# Side-chain changes in a minibinder against DNA-deoxyinosine glycosylase

The target, DNA-deoxyinosine glycosylase from the Terrabacteria group: MKTEKLVHPFLPVYDENTRVLILGSFPSVKSREAGFYYMNPHNRFFQVLGALLNENLVDASVEEKTKLLLKHRIGLFDVVRSCKIKGSQDASITEVEVNDLAKIIRESRVERIFLNGKLAYKLFLKYFPQYASRATLLPSTSPANASYRLTDLIEKWQVILF

The starting binder, 65 residues long: MEELERALGDPEAFMREAGRLMLEMGAERLREEMFRDFDMDSGLLIFKELMELIAREAERIRREQ

The two are predicted to dock like this:
Amino acid sequence: MKTEKLVHPFLPVYDENTRVLILGSFPSVKSREAGFYYMNPHNRFFQVLGALLNENLVDASVEEKTKLLLKHRIGLFDVVRSCKIKGSQDASITEVEVNDLAKIIRESRVERIFLNGKLAYKLFLKYFPQYASRATLLPSTSPANASYRLTDLIEKWQVILF
Amino acid sequence: MEELERALGDPEAFMREAGRLMLEMGAERLREEMFRDFDMDSGLLIFKELMELIAREAERIRREQ
């Protein structure tokens, strides 16, 4: 198996008013190719947030997605800055470097942090235990979480509207 | 694989078709094609769990044949 080094290729979404931070582990191939979060057409993230916020996030351009997220005081990023992955199989993710999430938290008004999936959650608790009390695990919006219908995800994710 | 893609979002249909495909092409090939075609997060924990669920469905189908 060939080992590949991956580096997070785009910027976080947040501003000084961001109240909710939503974190994944690392962007998918299609998201990296598109240069923005959750751009895999089978990822239900924007369908979920669109339903919760009463916004058409699915059809919005990247610029409009960003404006709408910031309007609702929602930030996006991922826990991993860089890592090594072996091939296309279940990852033995090694040599993990994490993003400076503390900087985002200091520069904003983040009250709650939601982890999109178990890997993001495990990594967040490992590298940012000081923020554990603000962290909530949510079921992944990835198509790989195939046992969750869209309506199931919306029900679980509604906690982001606290 | 087109049929499997159409079943995304319908857990029962997805598992049934994925189970059938696993019997037809084997687990390793199915995993590679799902990763390639659906951009399922490269071997993250949830993908491993999904493959285990599909394997259970494939076994159920085999017993009914």

The site consists mostly of target loops. The binder loop between helices 3 and 4 meets a polar patch at target Ser28, Val29, Lys30 and Asn40. Binder helix 4 lies against target Lys118, Leu119 and Ala144, helix 3 reaches target Ser88 and Gln89, and the N-terminal region touches target His42 and Arg149.

All structures and binding effects are computational predictions, with no experimental measurement behind them. Each trial modifies the reference, meaning the best design so far, and is compared with it.

## Leu50 to Val

With Leu50 to Val in the binder, predicted binding worsens. Leu50, in helix 4, rests against target Ala144, whereas the variant cannot be placed reliably. The shorter valine may fail to reach that surface, and its branching suits a helix less well. Leu50 stays.

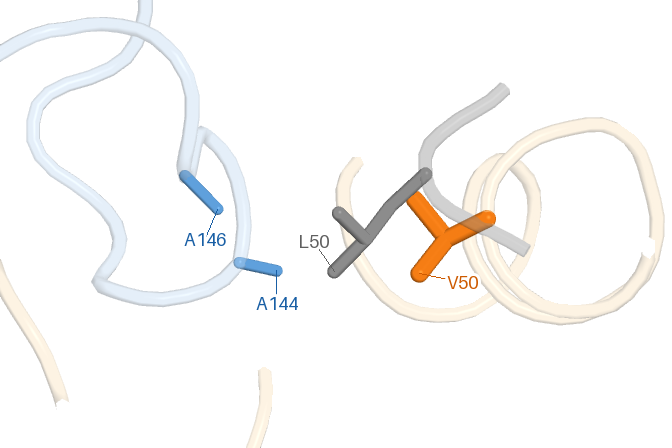
Leu50 to Val beside target Ala144 and Ala146, with the old side chain gray, the new one orange and target residues blue. Only one of the repeated predictions is pictured each time, with dashes for its possible hydrogen bonds; the description keeps to bonds found in a majority of the models.

## Asp39 to Glu and Gly43 to Glu

When Asp39 and Gly43 both change to Glu, predicted binding goes down. In the reference loop, Asp39 hydrogen-bonds to target Ser28 and the backbone of target Val29 and Lys30, while Gly43 grazes target Ala91. The variant has no dependable pose. Crowding is plausible, but neither change is isolated, and both are dropped.

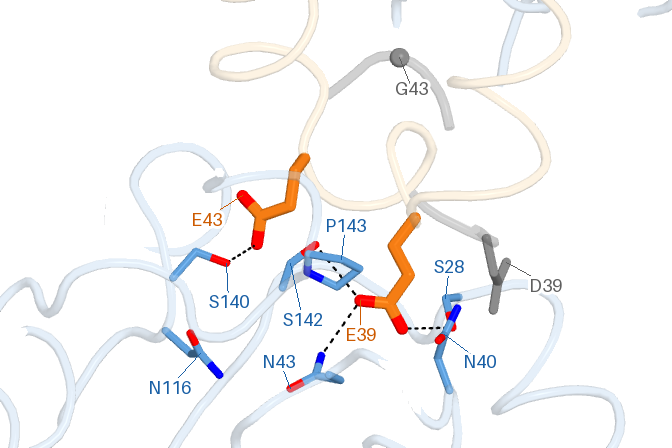
Asp39 to Glu and Gly43 to Glu, with target residues including Ser28, Asn40 and Ser140.

## Ser42 to Ala and Ile46 to Glu

Under Ser42 to Ala and Ile46 to Glu, the interface is predicted to become stronger. Loop residue Ser42 has no stable partner, while Ala42 touches target Asn116 and makes a backbone hydrogen bond to target Ser140. In helix 4, Glu46 retains the isoleucine's contacts with target Ala144 and Asn145, adds target Lys118 and Ser140, and hydrogen-bonds to that lysine's backbone.

The binder shifts, and its Asp10 loses a salt bridge to target Arg149. A carboxylate probably suits the exposed backbone better than a hydrocarbon does, though the credit cannot be divided. Both changes enter the reference.

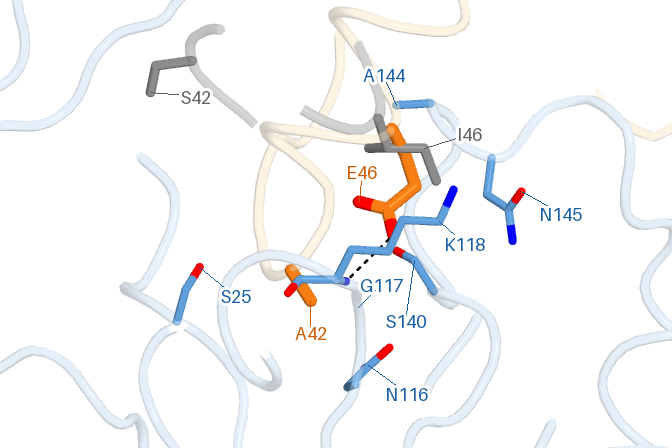
Ser42 to Ala and Ile46 to Glu, with target residues including Asn116, Lys118, Ser140 and Asn145.

## Phe38 to Tyr

Against the target, the Phe38 to Tyr form is predicted to perform on a par with the reference. The helix 3 ring still meets target Pro143 and now reaches target Ala144. Binder Asp37 gains a salt bridge to target Lys30 as binder Leu8 leaves target Pro143, and these effects may cancel. Phe38 is retained.

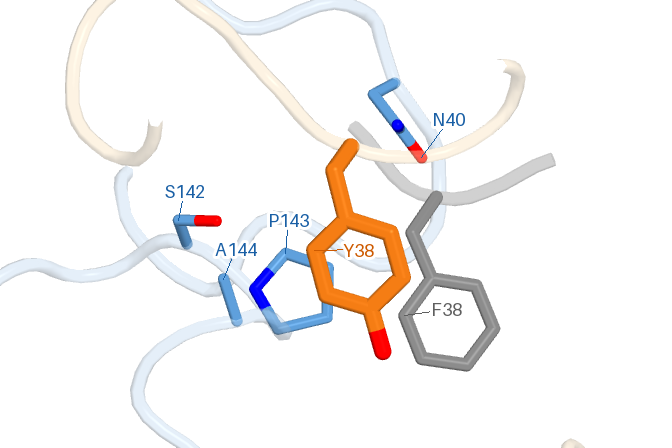
Phe38 to Tyr near target Asn40, Ser142, Pro143 and Ala144.

## Asp10 to Asn

Grafting Asp10 to Asn onto the reference leaves its modelled grip about the same. Either loop residue only brushes target Arg149. With the salt bridge already absent, removing the charge presumably costs little. Asp10 stays.

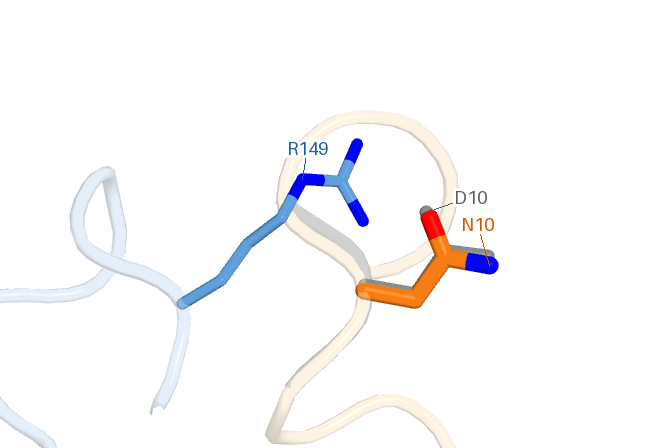
Asp10 to Asn beside target Arg149.

## Ala42 to His and Glu46 to Gln

With Ala42 to His and Glu46 to Gln, computed binding worsens sharply. The reference uses these positions to contact target Asn116, Lys118 and Ser140, but the variant has no reliable placement. Histidine may be too bulky, and glutamine may be a weaker partner for the target backbone. Neither is kept.

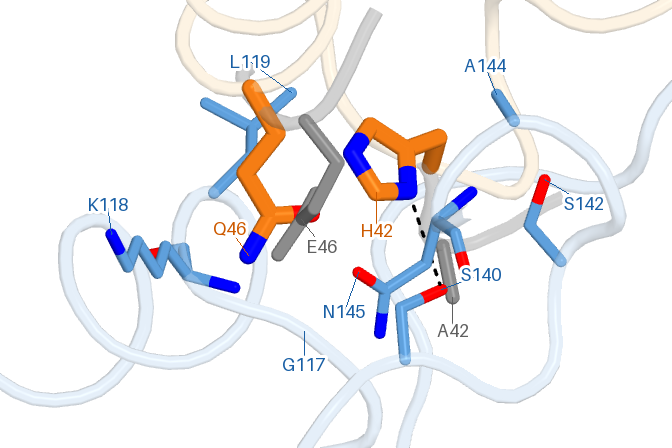
Ala42 to His and Glu46 to Gln, with target residues including Lys118, Ser140 and Ser142.

## Phe35 to Tyr

When Phe35 changes to Tyr, predicted binding goes up. This helix 3 ring keeps its contact with target Ser88 and gives up target Ala91. Binder Phe38 and Asp39 gain hydrogen bonds to target Asn40 and Lys30 respectively, while binder Asp41 loses those to target Ser28 and Ser31. The new hydroxyl shows no hydrogen bond to the target, so the benefit may be indirect. Tyr35 joins the reference.

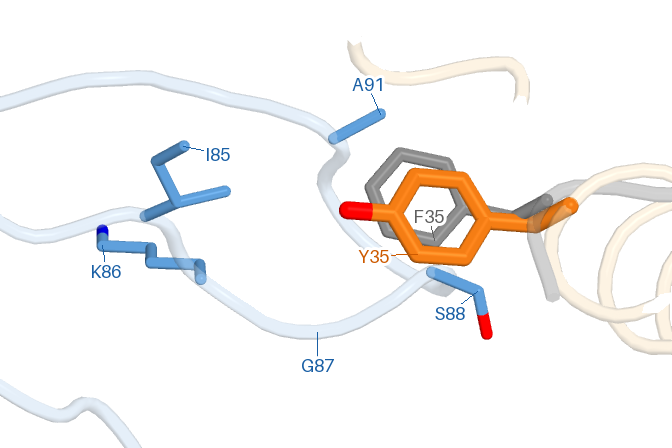
Phe35 to Tyr, with target residues including Gly87, Ser88 and Ala91.

## Phe38 to Ala and Asp39 to Ala

Under Phe38 to Ala and Asp39 to Ala, the interface is expected to become far weaker. Ala39 loses the aspartate's hydrogen bonds to target Ser28, Val29 and Lys30, and the backbone of binder residue 38 switches from target Asn40 to Ser142. Binder Met40 also leaves target Pro143 and Ala144. The loop appears to lose its anchoring, and the pair is dropped.

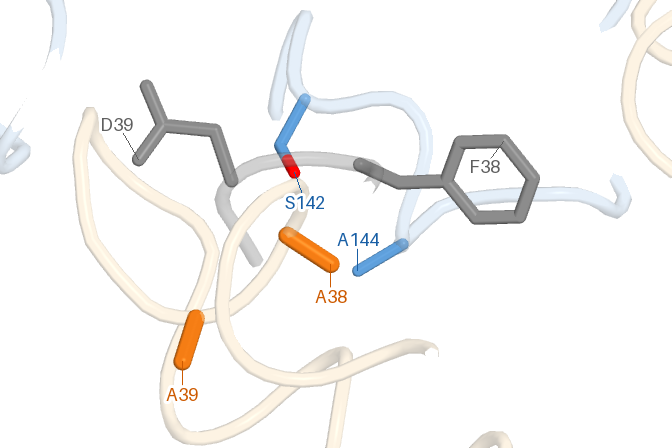
Phe38 to Ala and Asp39 to Ala near target Ser142 and Ala144, with the old binder laid onto the new pose.

## Gly9 to Trp and Glu28 to Asn

The form carrying Gly9 to Trp and Glu28 to Asn is predicted to perform far worse than the reference. Gly9 only skims target Arg149, whereas Trp9 lies against target Arg44. In helix 3, Asn28 loses the glutamate's hydrogen bond to target Gln89. That loss, or strain from replacing a loop glycine, could outweigh the added packing. Neither change is kept.

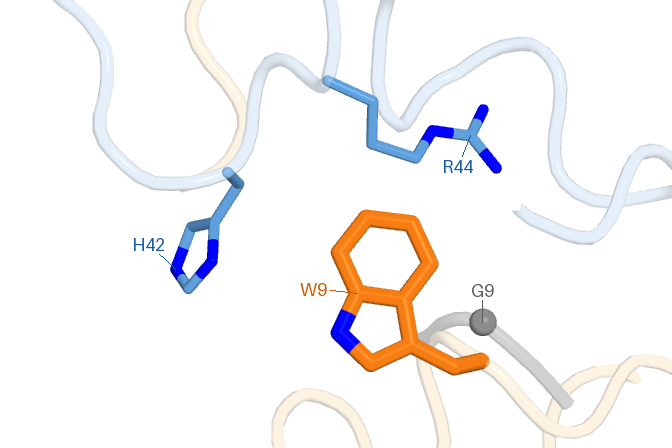
Gly9 to Trp near target His42 and Arg44.

## Glu32 to Ser and Asp39 to Gln

Grafting Glu32 to Ser and Asp39 to Gln onto the reference greatly loosens its predicted grip. Ser32, in helix 3, loses the glutamate's faint contact with target Ser88 and Gln89. Gln39 merely grazes target Ser28, without the aspartate's hydrogen bonds, and the binder shifts. Either change could drive the movement, and both are discarded.

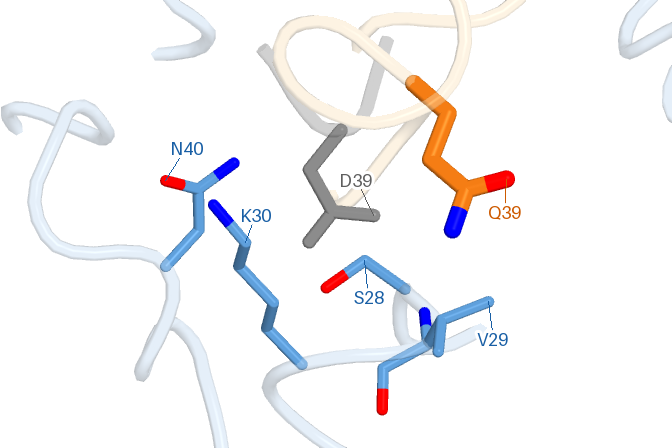
Asp39 to Gln near target Ser28, Val29, Lys30 and Asn40.

## Asp39 to Gly

With Asp39 to Gly in the binder, predicted binding worsens. Glycine keeps none of the contacts with target Ser28, Val29, Lys30 and Asn40, and a new salt bridge from binder Asp37 to target Lys30 does not compensate. This single change suggests that the side chain helps secure the loop in this reference. Asp39 stays.

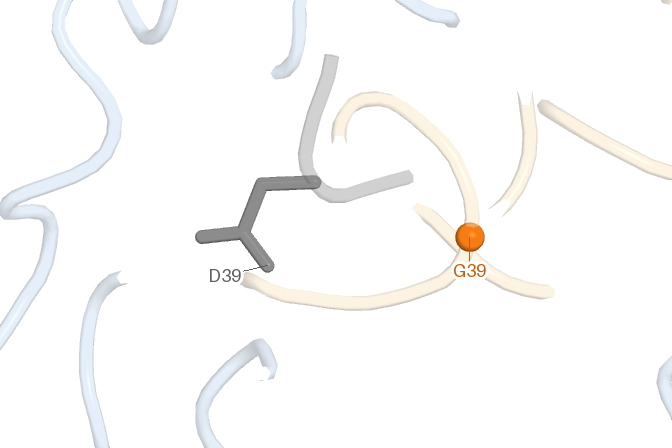
Asp39 to Gly, with the old binder laid onto the new pose and no target residue close enough to draw.

## Tyr35 to Gln and Asp39 to Val

When Tyr35 to Gln accompanies Asp39 to Val, computed binding falls steeply. Gln35 only brushes target Ser88, where the ring sits snugly, and Val39 leaves the polar patch for a faint contact with target Ala144. The pose shifts, plausibly because both ring packing and side-chain hydrogen bonds are gone. The reference stands.

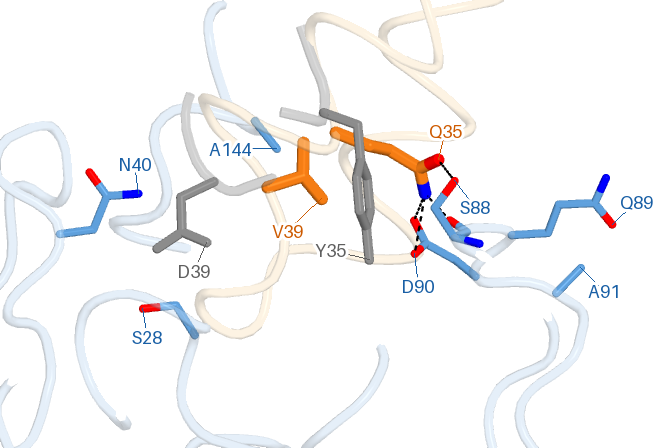
Tyr35 to Gln and Asp39 to Val, with target residues including Ser28, Ser88 and Ala144.

## Leu45 to Phe

Under Leu45 to Phe, the modelled interface becomes neither clearly stronger nor weaker. Both helix 4 residues lie against target Lys118 and Leu119. The ring also reaches target Lys122, while binder Leu44 loses target Ala91. Either hydrophobic side chain seems adequate, and Leu45 stays.

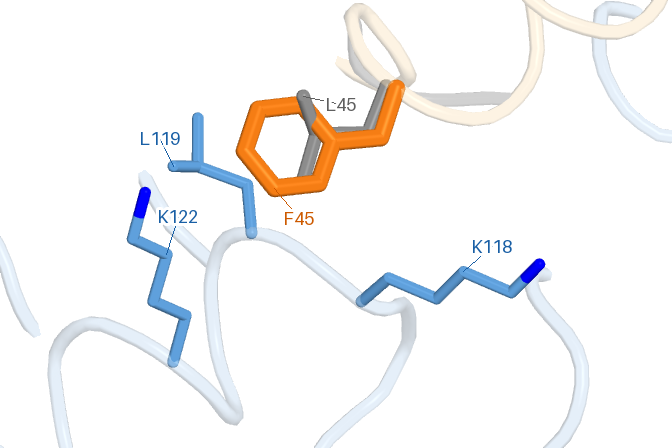
Leu45 to Phe beside target Lys118, Leu119 and Lys122.

## Phe14 to Tyr and Glu49 to Lys

Against the target, the form with Phe14 to Tyr and Glu49 to Lys is predicted to perform far worse. In the reference, Phe14 of helix 2 covers target Ala146, and Glu49 of helix 4 forms a salt bridge with target Lys118. The variant has no trustworthy pose. Repulsion between lysines is plausible, though the added hydroxyl may also matter. Both changes are dropped.

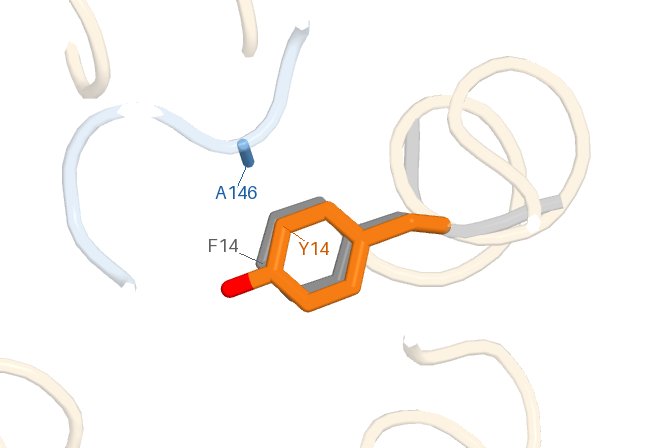
Phe14 to Tyr near target Ala146, with the variant laid onto the earlier design's pose.

## Ala42 to Asp

Grafting Ala42 to Asp onto the reference improves its predicted grip. In the current pose, Ala42 touches only target Ser28. Asp42 keeps that contact and hydrogen-bonds to target Asn40, Asn43 and Ser142, whose amide and hydroxyl donors appear well matched to a short carboxylate. The salt bridge from binder Asp10 to target Arg149 also returns. Asp42 enters the reference.

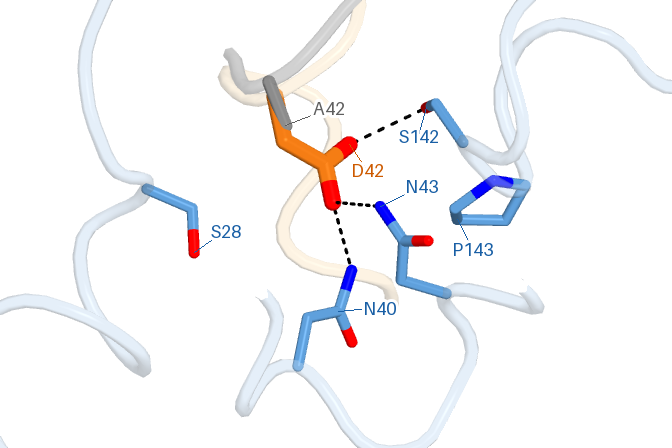
Ala42 to Asp among target Ser28, Asn40, Asn43, Ser142 and Pro143.

## Met40 to Leu and Leu50 to Phe

With Met40 to Leu and Leu50 to Phe, predicted binding worsens greatly. Loop residue Met40 rests on target Pro143 and Ala144, and Leu50 on target Ala144 and Ala146. The variant cannot be positioned with confidence. Branching at one position or bulk at the other may spoil the fit, and neither is kept.

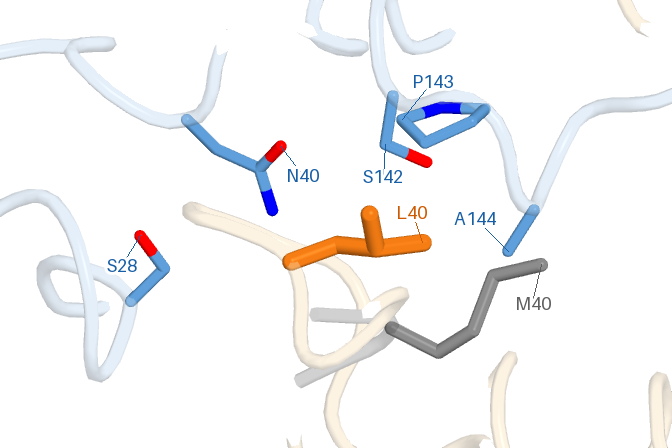
Met40 to Leu, with target residues including Ser142, Pro143 and Ala144.

## Pro11 to Glu

When Pro11 changes to Glu, predicted binding goes down. Pro11, in helix 2, touches target Ser147 and Arg149. Glu11 keeps only the serine contact, and binder Asp10 loses its salt bridge to the arginine. The rigid proline may hold its neighbour in position, and it is retained.

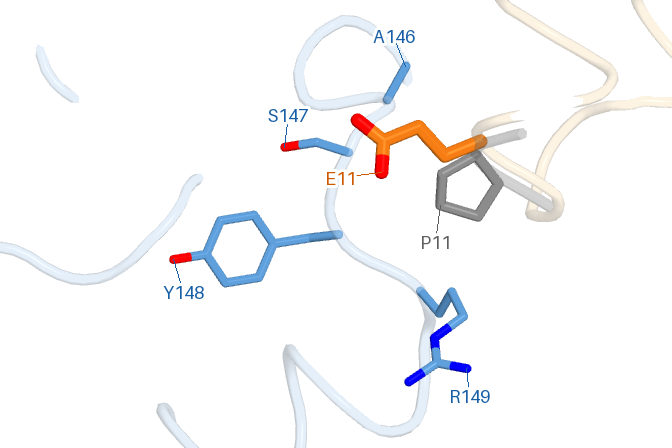
Pro11 to Glu beside target Ala146, Ser147, Tyr148 and Arg149.

## Asp39 to Gln

Under Asp39 to Gln alone, the interface is predicted to stay about as strong. Gln39 loses the hydrogen bonds to target Ser28, Val29 and Lys30, but still lies against target Lys30 and Asn40 and keeps its backbone bond to the latter. Binder Asp42 may now secure the loop, although the earlier Gln39 trial also differs in carrying Ser32. Asp39 stays.

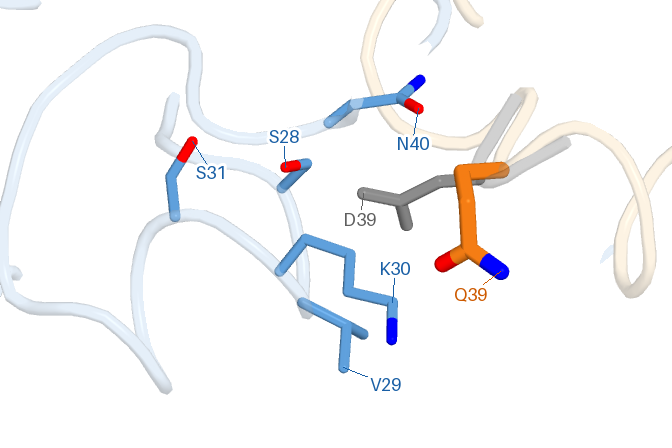
Asp39 to Gln near target Ser28, Val29, Lys30, Ser31 and Asn40.

## The design with Tyr35, Asp42 and Glu46

The best design overall, predicted to bind far better than the start: MEELERALGDPEAFMREAGRLMLEMGAERLREEMYRDFDMDDGLLEFKELMELIAREAERIRREQ

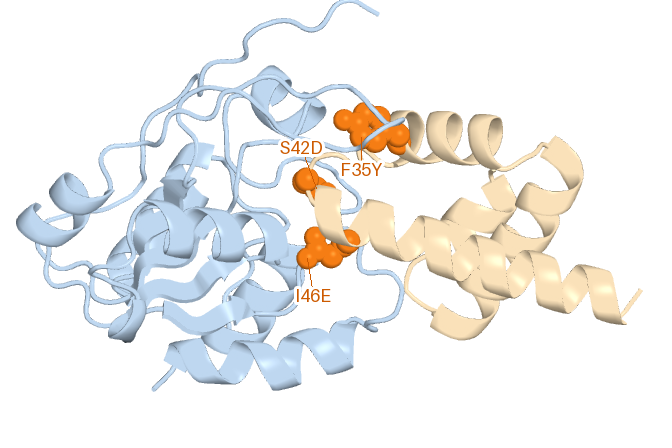
The whole final complex, with the target pale blue, the binder pale orange and side chains that differ from the start as orange spheres.

The predictions favor a binder that brings hydrogen-bond acceptors to the polar centre of this site. Binder Asp42 serves target Asn40, Asn43 and Ser142, and binder Glu46, introduced only as part of a pair, serves the backbone of target Lys118. Binder position 39 suits Asp, with Gln tolerated alongside Asp42 and Glu32.

Around that centre, the models favor Tyr35 against target Ser88, Pro11 against target Ser147 and Arg149, and Leu50 against target Ala144. Binder Met40, Phe14 and Glu49 are worth preserving, though that evidence comes from paired changes. Binder position 38 accepts Phe or Tyr, and position 45 Leu or Phe. The predictions argue against stripping the side chain from binder position 39, shortening Leu50 to Val or replacing Pro11 with Glu. Less certainly, they disfavor bulk at binder positions 42 and 43 and a positive charge facing target Lys118.